Researcher: Burying a protein surface strips water from its charged groups as well as its oily ones. How can a minibinder satisfy both on dephospho-CoA kinase?

The target is: MRVIGLTGGVGAGKSMVLSILKKEYGAEVIKADEVAHQLMEPGKEGYLALTKALGKGFLNPDGTIDRKALAACIFQDDRVRETVDDIIHPMVWKTIRHKISASQAGLIVVEFAIMNEKTDEAWEEMWYVRTSKENRIRRLAENRGYTREHSERIIASQASESEFLSRCTRVIENDGSMEEVRGQLAEILKNRA

The starting binder is: LIDYTSMSDEEAKKEGARLFEEGVDNGDFEPFYHLMAQVGARLFSERERMPFAFYFKDFLGID

Structure prediction before any mutation:
């Protein structure tokens, strides 16, 4: 079993890399943000812990989480933000570790939306998907309708490339075609003999 | 569009709270999200942004 962490900035094209790994290498893909969302479904462990700690003020009338209201509560109050992080972060990592340990896959890829400075994760491999700023801006405009100014602000708000590279063991270049990504993956995965 | 980047951290948090209240009143949170996209990373460390990322990755522009 091989376990790979995958990260990259907004608009870098992580989903293309994940699709190739899943479809062509049989990878099991675990997305940390999807795990968090699942824990937040009504009746789930994260949902129950948050409603116990924070009350029901961030819920819609039907009992589902008003995600915009929760985000605003997190923004307005440092204690709420710390409470949410302290509850959800350990649950997400516990769930990911369980999924890895229970998996029969030869290759597992865990996608991280944000670099975590204090992760205790023991992965030996952390891949960074690298794409030029101009291609990221273009892809965000095409895929999400973002203006150039909006995309530039988001890119500037994220960790720098040097910060990503300091925590990653390998770079996947994604400035070109899907075939160029396939070529890189074939070389990397061939060499694991 | 309003440029929030020149505000102090204190001013930006205060304005964010005001925009949130306005969103509650009128159902339009886009001004609040616009502020967060500009200054969220300055106001919060990467770890502090984790809760936002888990629930609202488009909110922070994280893919």
């Amino acid at each position: 079993m091989r376990v790979i962490g995958l990260t990259g900035g907004v608009g870098a094209g992580k989903s293309m890399v994940l699709s190739i790994l899943k479809k062509e290498y049989g990878a099991e893909v675990i997305k940390a943000d999807e795990v968090a969302h699942q824990l937040m479904e009504p009746g789930k462990e994260g949902y129950l812990a948050l409603t116990k700690a924070l009350g029901k003020g961030f819920l819609n009338p039907d009992g589902t989480i008003d995600r915009k209201a929760l985000a605003a509560c997190i923004f307005q109050d440092d204690r709420v933000r710390e409470t949410v992080d302290d509850i959800i972060h350990p649950m997400v990592w516990k769930t990911i570790r369980h999924k890895i340990s229970a998996s029969q896959a030869g290759l597992i890829v865990v996608e991280f939306a944000i670099m975590n400075e204090k992760t205790d994760e023991a992965w030996e491999e952390m891949w960074y998907v690298r794409t030029s700023k101009e291609n990221r801006i273009r892809r965000l405009a095409e895929n999400r309708g973002y203006t150039r100014e909006h995309s530039e602000r988001i890119i500037a708000s994220q960790a720098s490339e040097s910060e990503f590279l300091s925590r990653c063991t390998r770079v996947i270049e994604n400035d070109g075609s899907m075939e160029e990504v396939r070529g890189q993956l074939a070389e990397i995965l061939k060499n694991r003999a | 569009l309003i440029d929030y980047t020149s505000m102090s951290d204190e001013e930006a948090k205060k304005e964010g709270a005001r925009l949130f209240e306005e969103g509650v009143d009128n159902g339009d949170f886009e001004p609040f999200y616009h502020l967060m996209a500009q200054v969220g990373a300055r106001l919060f460390s990467e770890r502090e942004r984790m809760p936002f990322a888990f629930y609202f990755k488009d909110f922070l522009g994280i893919d």

Modeller: Every structure and outcome here is predicted, and none is measured. Each mutant changes the binder and is compared with the baseline, the best design so far.

Researcher: Take Phe56Pro, Lys57Arg and Ile62Pro. Binder Phe56 touches target Arg67, Leu70 and Ala71, Lys57 pairs with target Asp33, and Ile62 grazes target Ile114.

Modeller: Predicted binding is reduced, with no reliable placement of the binder. Proline at 56 may disrupt helix 3, though no change is isolated.

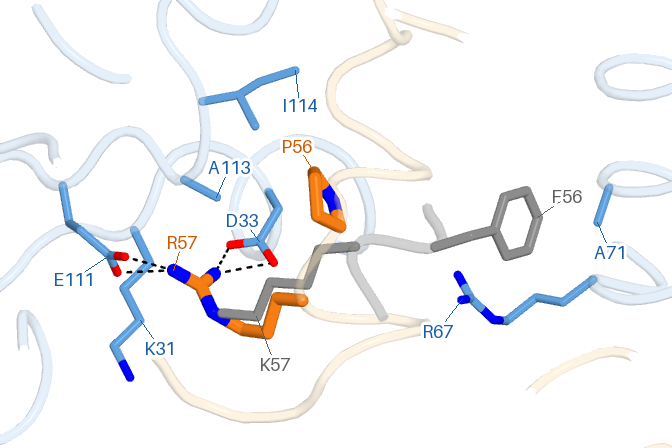
Lys57Arg and Phe56Pro near target Asp33, Arg67 and Ala71, with old side chains gray, new ones orange and target residues blue. Here and below, any dashes link polar atoms that lie close in one sampled model; some don't hold up in repeat predictions, and the text doesn't count them.

Researcher: What about His34Tyr in helix 2 and Phe59Leu in helix 3? His34 grazes target Arg153, and Phe59 has no steady partner.

Modeller: Predicted binding is greatly improved, making this the baseline. Tyr34 rests against target Arg153 and Leu59 against target Arg67. Arginine's hydrocarbon stem and flat head may offer both a packing surface.

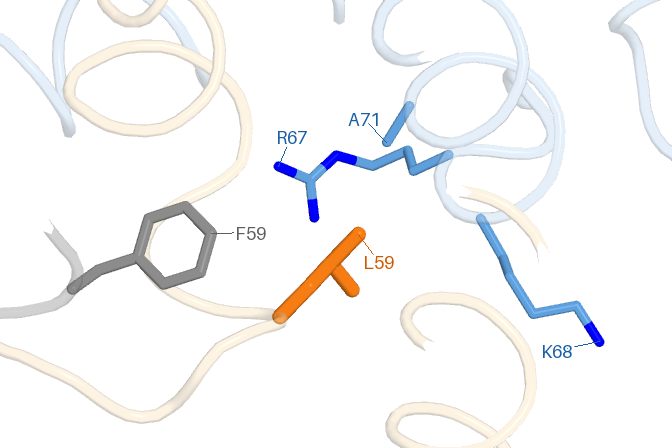
Phe59Leu near target Arg67, Lys68 and Ala71, with the old binder overlaid on the new pose.

Researcher: And Tyr33Phe, Tyr34Asn and Pro51Asp? Both tyrosines touch the target's Arg153 patch, and Pro51 meets target Arg81.

Modeller: Predicted binding is reduced. The pose shifts, Phe33 loses target Arg153 and Ser157, and Asn34 hardly reaches that arginine. Asp51 approaches target Asp85, probably adding repulsion.

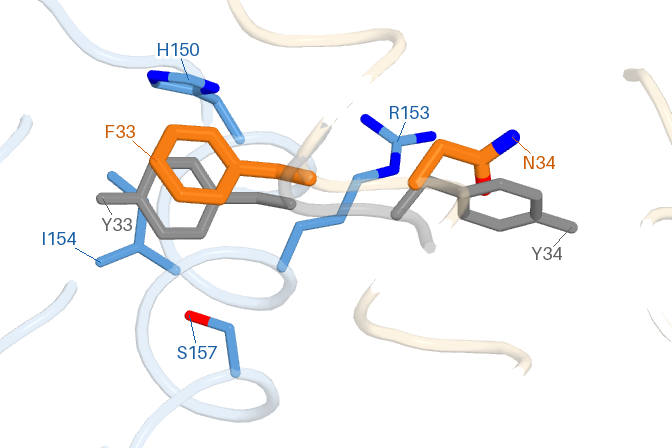
Tyr33Phe and Tyr34Asn near target His150, Arg153, Ile154 and Ser157.

Researcher: Consider Phe29Thr, Met36Gln and Phe52Tyr. Phe29 skims target His150, while Met36 and Phe52 lie against target Phe75.

Modeller: This mutant has sharply reduced predicted binding and no dependable pose. Polar groups beside that oily ring may be costly to bury.

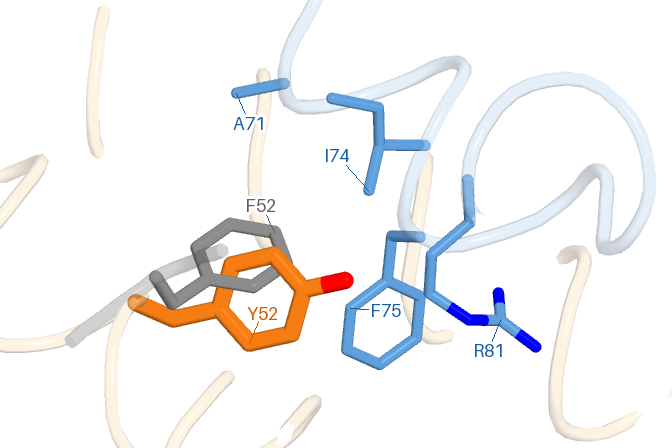
Phe52Tyr overlaid on the baseline pose, near target Ala71, Ile74, Phe75 and Arg81.

Researcher: What of Glu46Asp and Asp58Ala in helix 3? Glu46 touches target Ala159 near the target's like-charged Glu163, and Asp58 pairs with target Arg67.

Modeller: Predicted binding is much improved, and both changes are kept. Asp46 hydrogen-bonds to target Ser160, while Ala58 touches target Asp33 and its backbone bonds to target His37 and Arg67. Shorter side chains may fit more closely, outweighing the lost salt bridge.

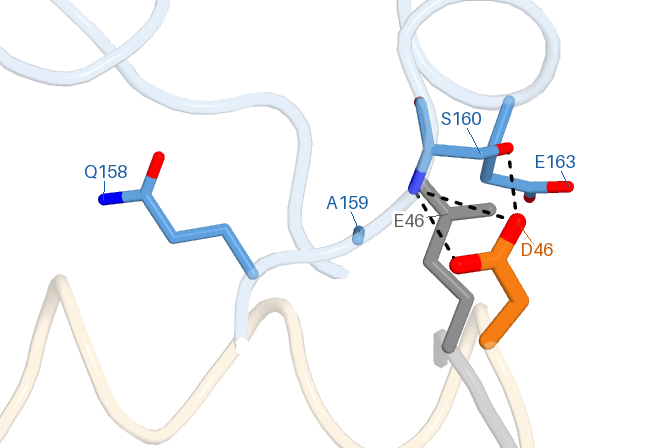
Glu46Asp near target Ala159, Ser160 and Glu163, with the old binder overlaid on the new pose.

Researcher: How about Phe32Leu and Leu59Ser? Phe32 meets target Phe75, and Leu59 sits among target Met40, Arg67, Leu70 and Ala71.

Modeller: Predicted binding is greatly reduced. In a shifted pose, Leu32 retains its partner, but Ser59 only brushes target Ala36. Serine is probably too small and polar for leucine's pocket.

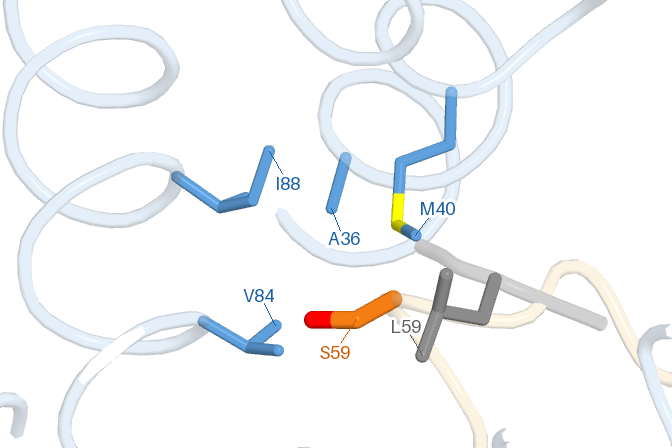
Leu59Ser near target Ala36 and Met40, with the old binder overlaid on the new pose.

Researcher: And Phe32Val with Lys57Asn? The old residues touch target Phe75 and Asp33, respectively.

Modeller: Predicted binding is strongly reduced. Both contacts persist, so they explain little, although binder Asp46 loses a hydrogen bond to target Ser160. Lost bulk or positive charge may matter.

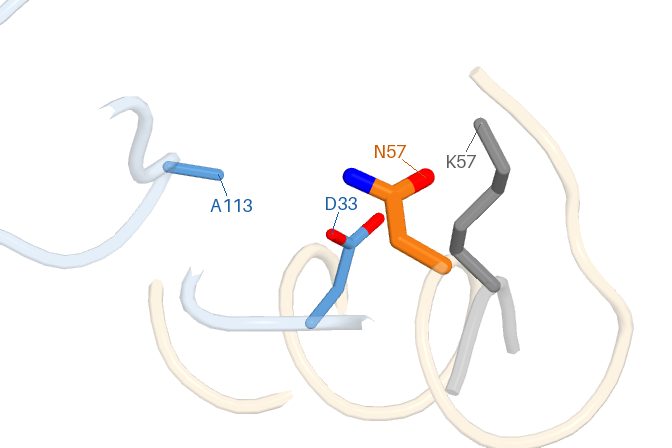
Lys57Asn near target Asp33 and Ala113.

Researcher: Take Tyr55Lys and Lys57Arg. Tyr55 contacts target Ile74, Val84 and Ile88 and hydrogen-bonds to target Asp85; Lys57 meets target Asp33.

Modeller: Predicted binding is much reduced, and the binder's position becomes uncertain. Lysine probably cannot replace a broad ring among those branched hydrocarbons.

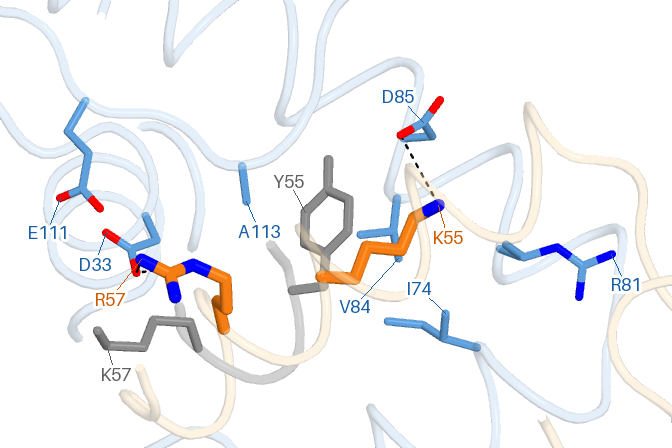
Tyr55Lys and Lys57Arg near target Asp33, Ile74, Val84 and Asp85.

Researcher: What about Tyr55His at that same site, with Asp63Ile? The binder's terminal Asp63 pairs with target Arg144.

Modeller: Again, predicted binding is greatly reduced. His55 keeps the hydrogen bond but loses target Val84 and Ile88, and Ile63 cannot form the salt bridge. Either loss could contribute.

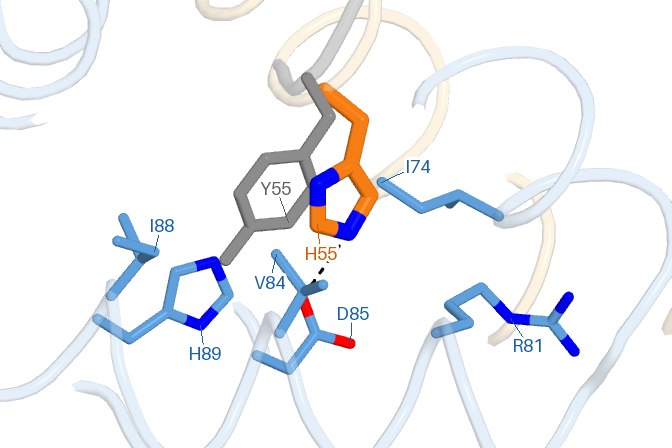
Tyr55His near target Ile74, Val84, Asp85 and Ile88.

Researcher: Consider Ala17Val, Met36His and Leu59Tyr. Ala17 in helix 1 touches target Ala72 and Gln76, Met36 meets target Phe75 and Ser157, and Leu59 occupies the target's Met40 pocket.

Modeller: The result is sharply reduced predicted binding, without a trustworthy pose. Valine and tyrosine may crowd their sites, and histidine may be too polar.

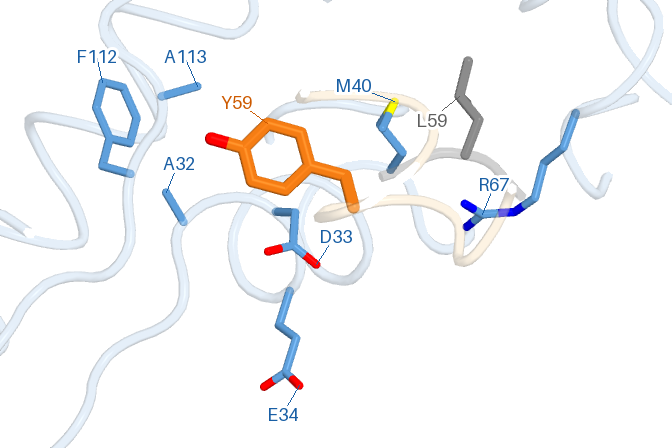
Leu59Tyr overlaid on the baseline pose, near target Asp33, Met40 and Arg67.

Researcher: And Glu30Asp with Leu60Pro? Glu30 bonds to target His150 and Arg153, while Leu60 lies against target Arg67, Lys68 and Ala71.

Modeller: Predicted binding is heavily reduced, and no clear arrangement emerges. Proline lacks the backbone hydrogen a helix uses and may distort helix 3, while aspartate may fall short of glutamate's partners.

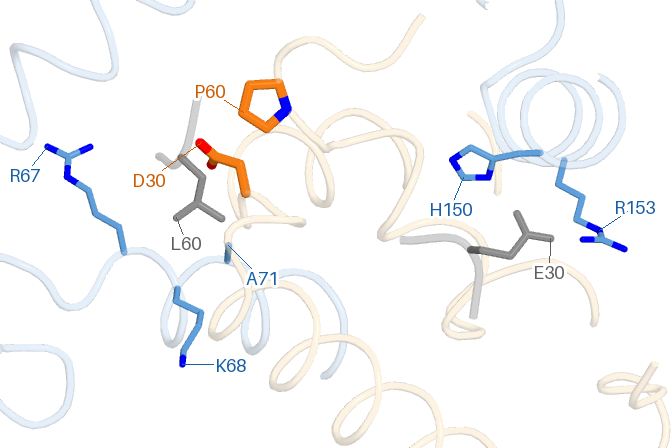
Leu60Pro and Glu30Asp overlaid on the baseline pose, near target Arg67, Ala71, His150 and Arg153.

Researcher: What of Lys13Arg, Met36Leu and Lys57His? Lys13 meets target Gln76 and Asp78, Met36 target Phe75 and Ser157, and Lys57 target Asp33.

Modeller: Predicted binding is essentially unchanged, so the baseline stays. Those contacts survive, and Arg13 and His57 add hydrogen bonds. Repulsion between Arg13 and target Arg81 may offset any gain.

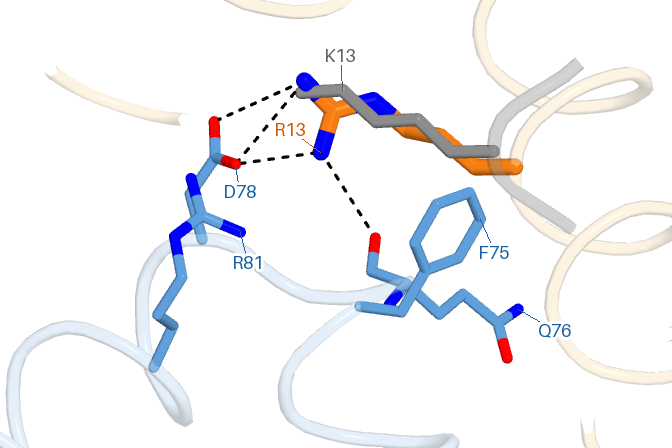
Lys13Arg near target Gln76, Asp78 and Arg81.

Researcher: Take Phe20Leu, Tyr34His and Phe52Leu. Phe20 touches target Ala71 and Ala72, Tyr34 target Arg153, and Phe52 target Ile74, Phe75 and Arg81.

Modeller: Predicted binding is improved, and this becomes the baseline. Leu20 keeps target Ala71, His34 target Arg153, and Leu52 target Arg81. Binder Phe54 and Lys57 now reach target Phe112, so smaller side chains may let their neighbors settle.

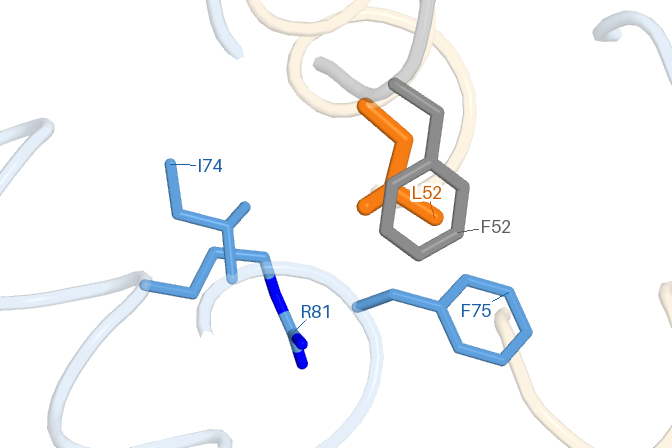
Phe52Leu near target Ile74, Phe75 and Arg81.

Researcher: How about Leu1Ala and Asp63Glu at the binder's ends? Leu1 skims target Arg153, and Asp63 now touches target Val10.

Modeller: These leave predicted binding about unchanged, and neither is kept. Ala1 has no lasting contact. Glu63 forms a salt bridge with target Arg144, perhaps offset by contacts lost elsewhere.

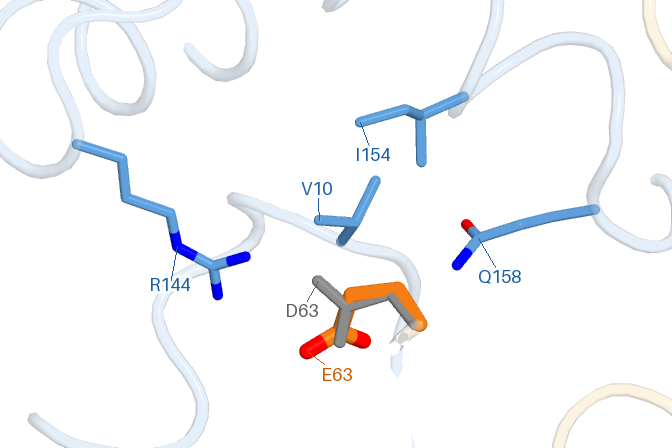
Asp63Glu near target Val10 and Arg144.

Researcher: And Met36Leu, Arg47Pro and Phe54Leu? Met36 meets target Phe75, Arg47 pairs with target Glu163, and Phe54 sits among target Ala32, Asp33, Ala36, Phe112 and Met115.

Modeller: Predicted binding is greatly reduced. The pose moves, Pro47 loses the salt bridge, and Leu54 retains only target Ala32 and Asp33. Met36Leu is tolerated in another combination, so the other changes are likelier causes.

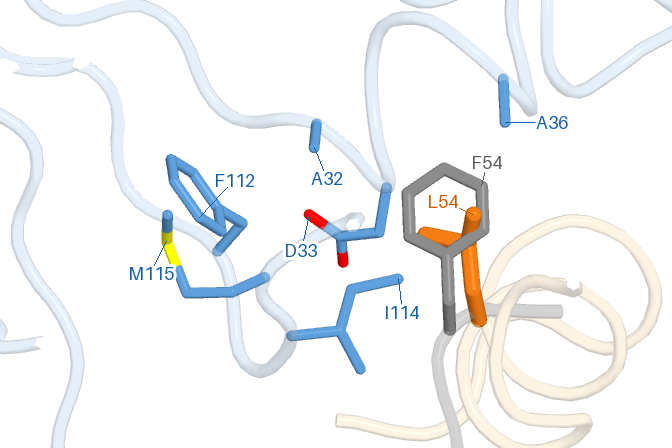
Phe54Leu near target Ala32, Ala36, Phe112 and Met115.

Researcher: Consider Ala17Leu, Ala37Tyr and Phe56Val. Ala17 touches target Ala72 and Gln76, Ala37 target Arg153, and Phe56 target Ala71 and Phe75.

Modeller: This mutant's predicted binding is much reduced. The binder shifts, with Leu17 reaching target Phe75 and Tyr37 meeting target Val10, Arg144 and Ile154, while Val56 only grazes target Ala71. Added bulk may displace the helices, and valine lacks the ring's reach.

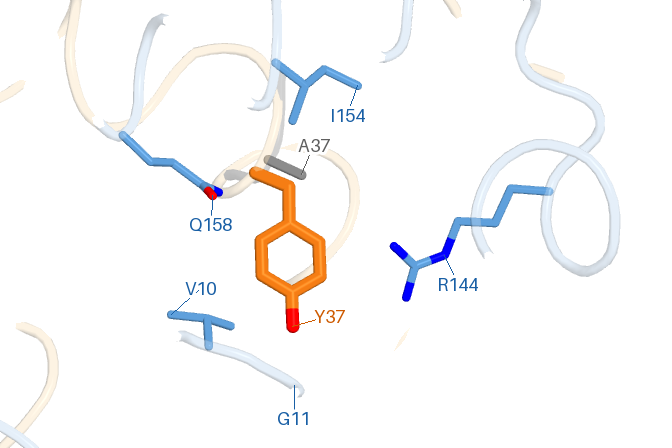
Ala37Tyr near target Val10, Arg144 and Ile154, with the old binder overlaid on the new pose.

Researcher: Which design ranks highest overall?

Modeller: The one carrying Phe20Leu, Glu46Asp, Phe52Leu, Asp58Ala and Phe59Leu, with position 34 back at histidine. Its predicted binding is greatly improved over the start, and its interface is confidently modelled.

Its sequence is: LIDYTSMSDEEAKKEGARLLEEGVDNGDFEPFYHLMAQVGARLFSDRERMPLAFYFKALLGID

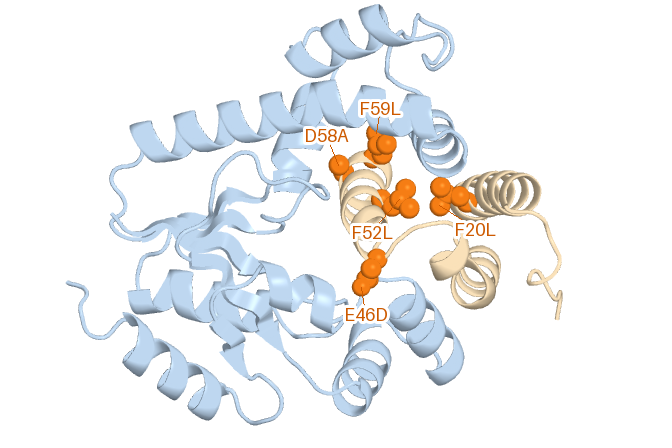
The final complex, with the target pale blue, the binder pale orange and side chains that differ from the start as orange spheres.

Researcher: What does this target want from a binder?

Modeller: The predictions favor a largely nonpolar face on binder helix 3: Phe54's ring by target Phe112, Tyr55 covering target Val84 and Ile88 while bonding to target Asp85, Phe56 by target Phe75, and Leu59 by target Met40. Binder Phe32 and Met36 also cover target Phe75, and Tyr33 covers the target's Arg153 patch. On the polar side, they favor binder Asp46 by target Ser160 and Arg47 by target Glu163.

Because the changes come in groups, individual preferences remain inferences. In the binder, the predictions favor alanine at 17, 37 and 58 and leucine at 20 and 52. They disfavor new prolines in helix 3, polar replacements at 36 or 59, and an acid facing target Asp85.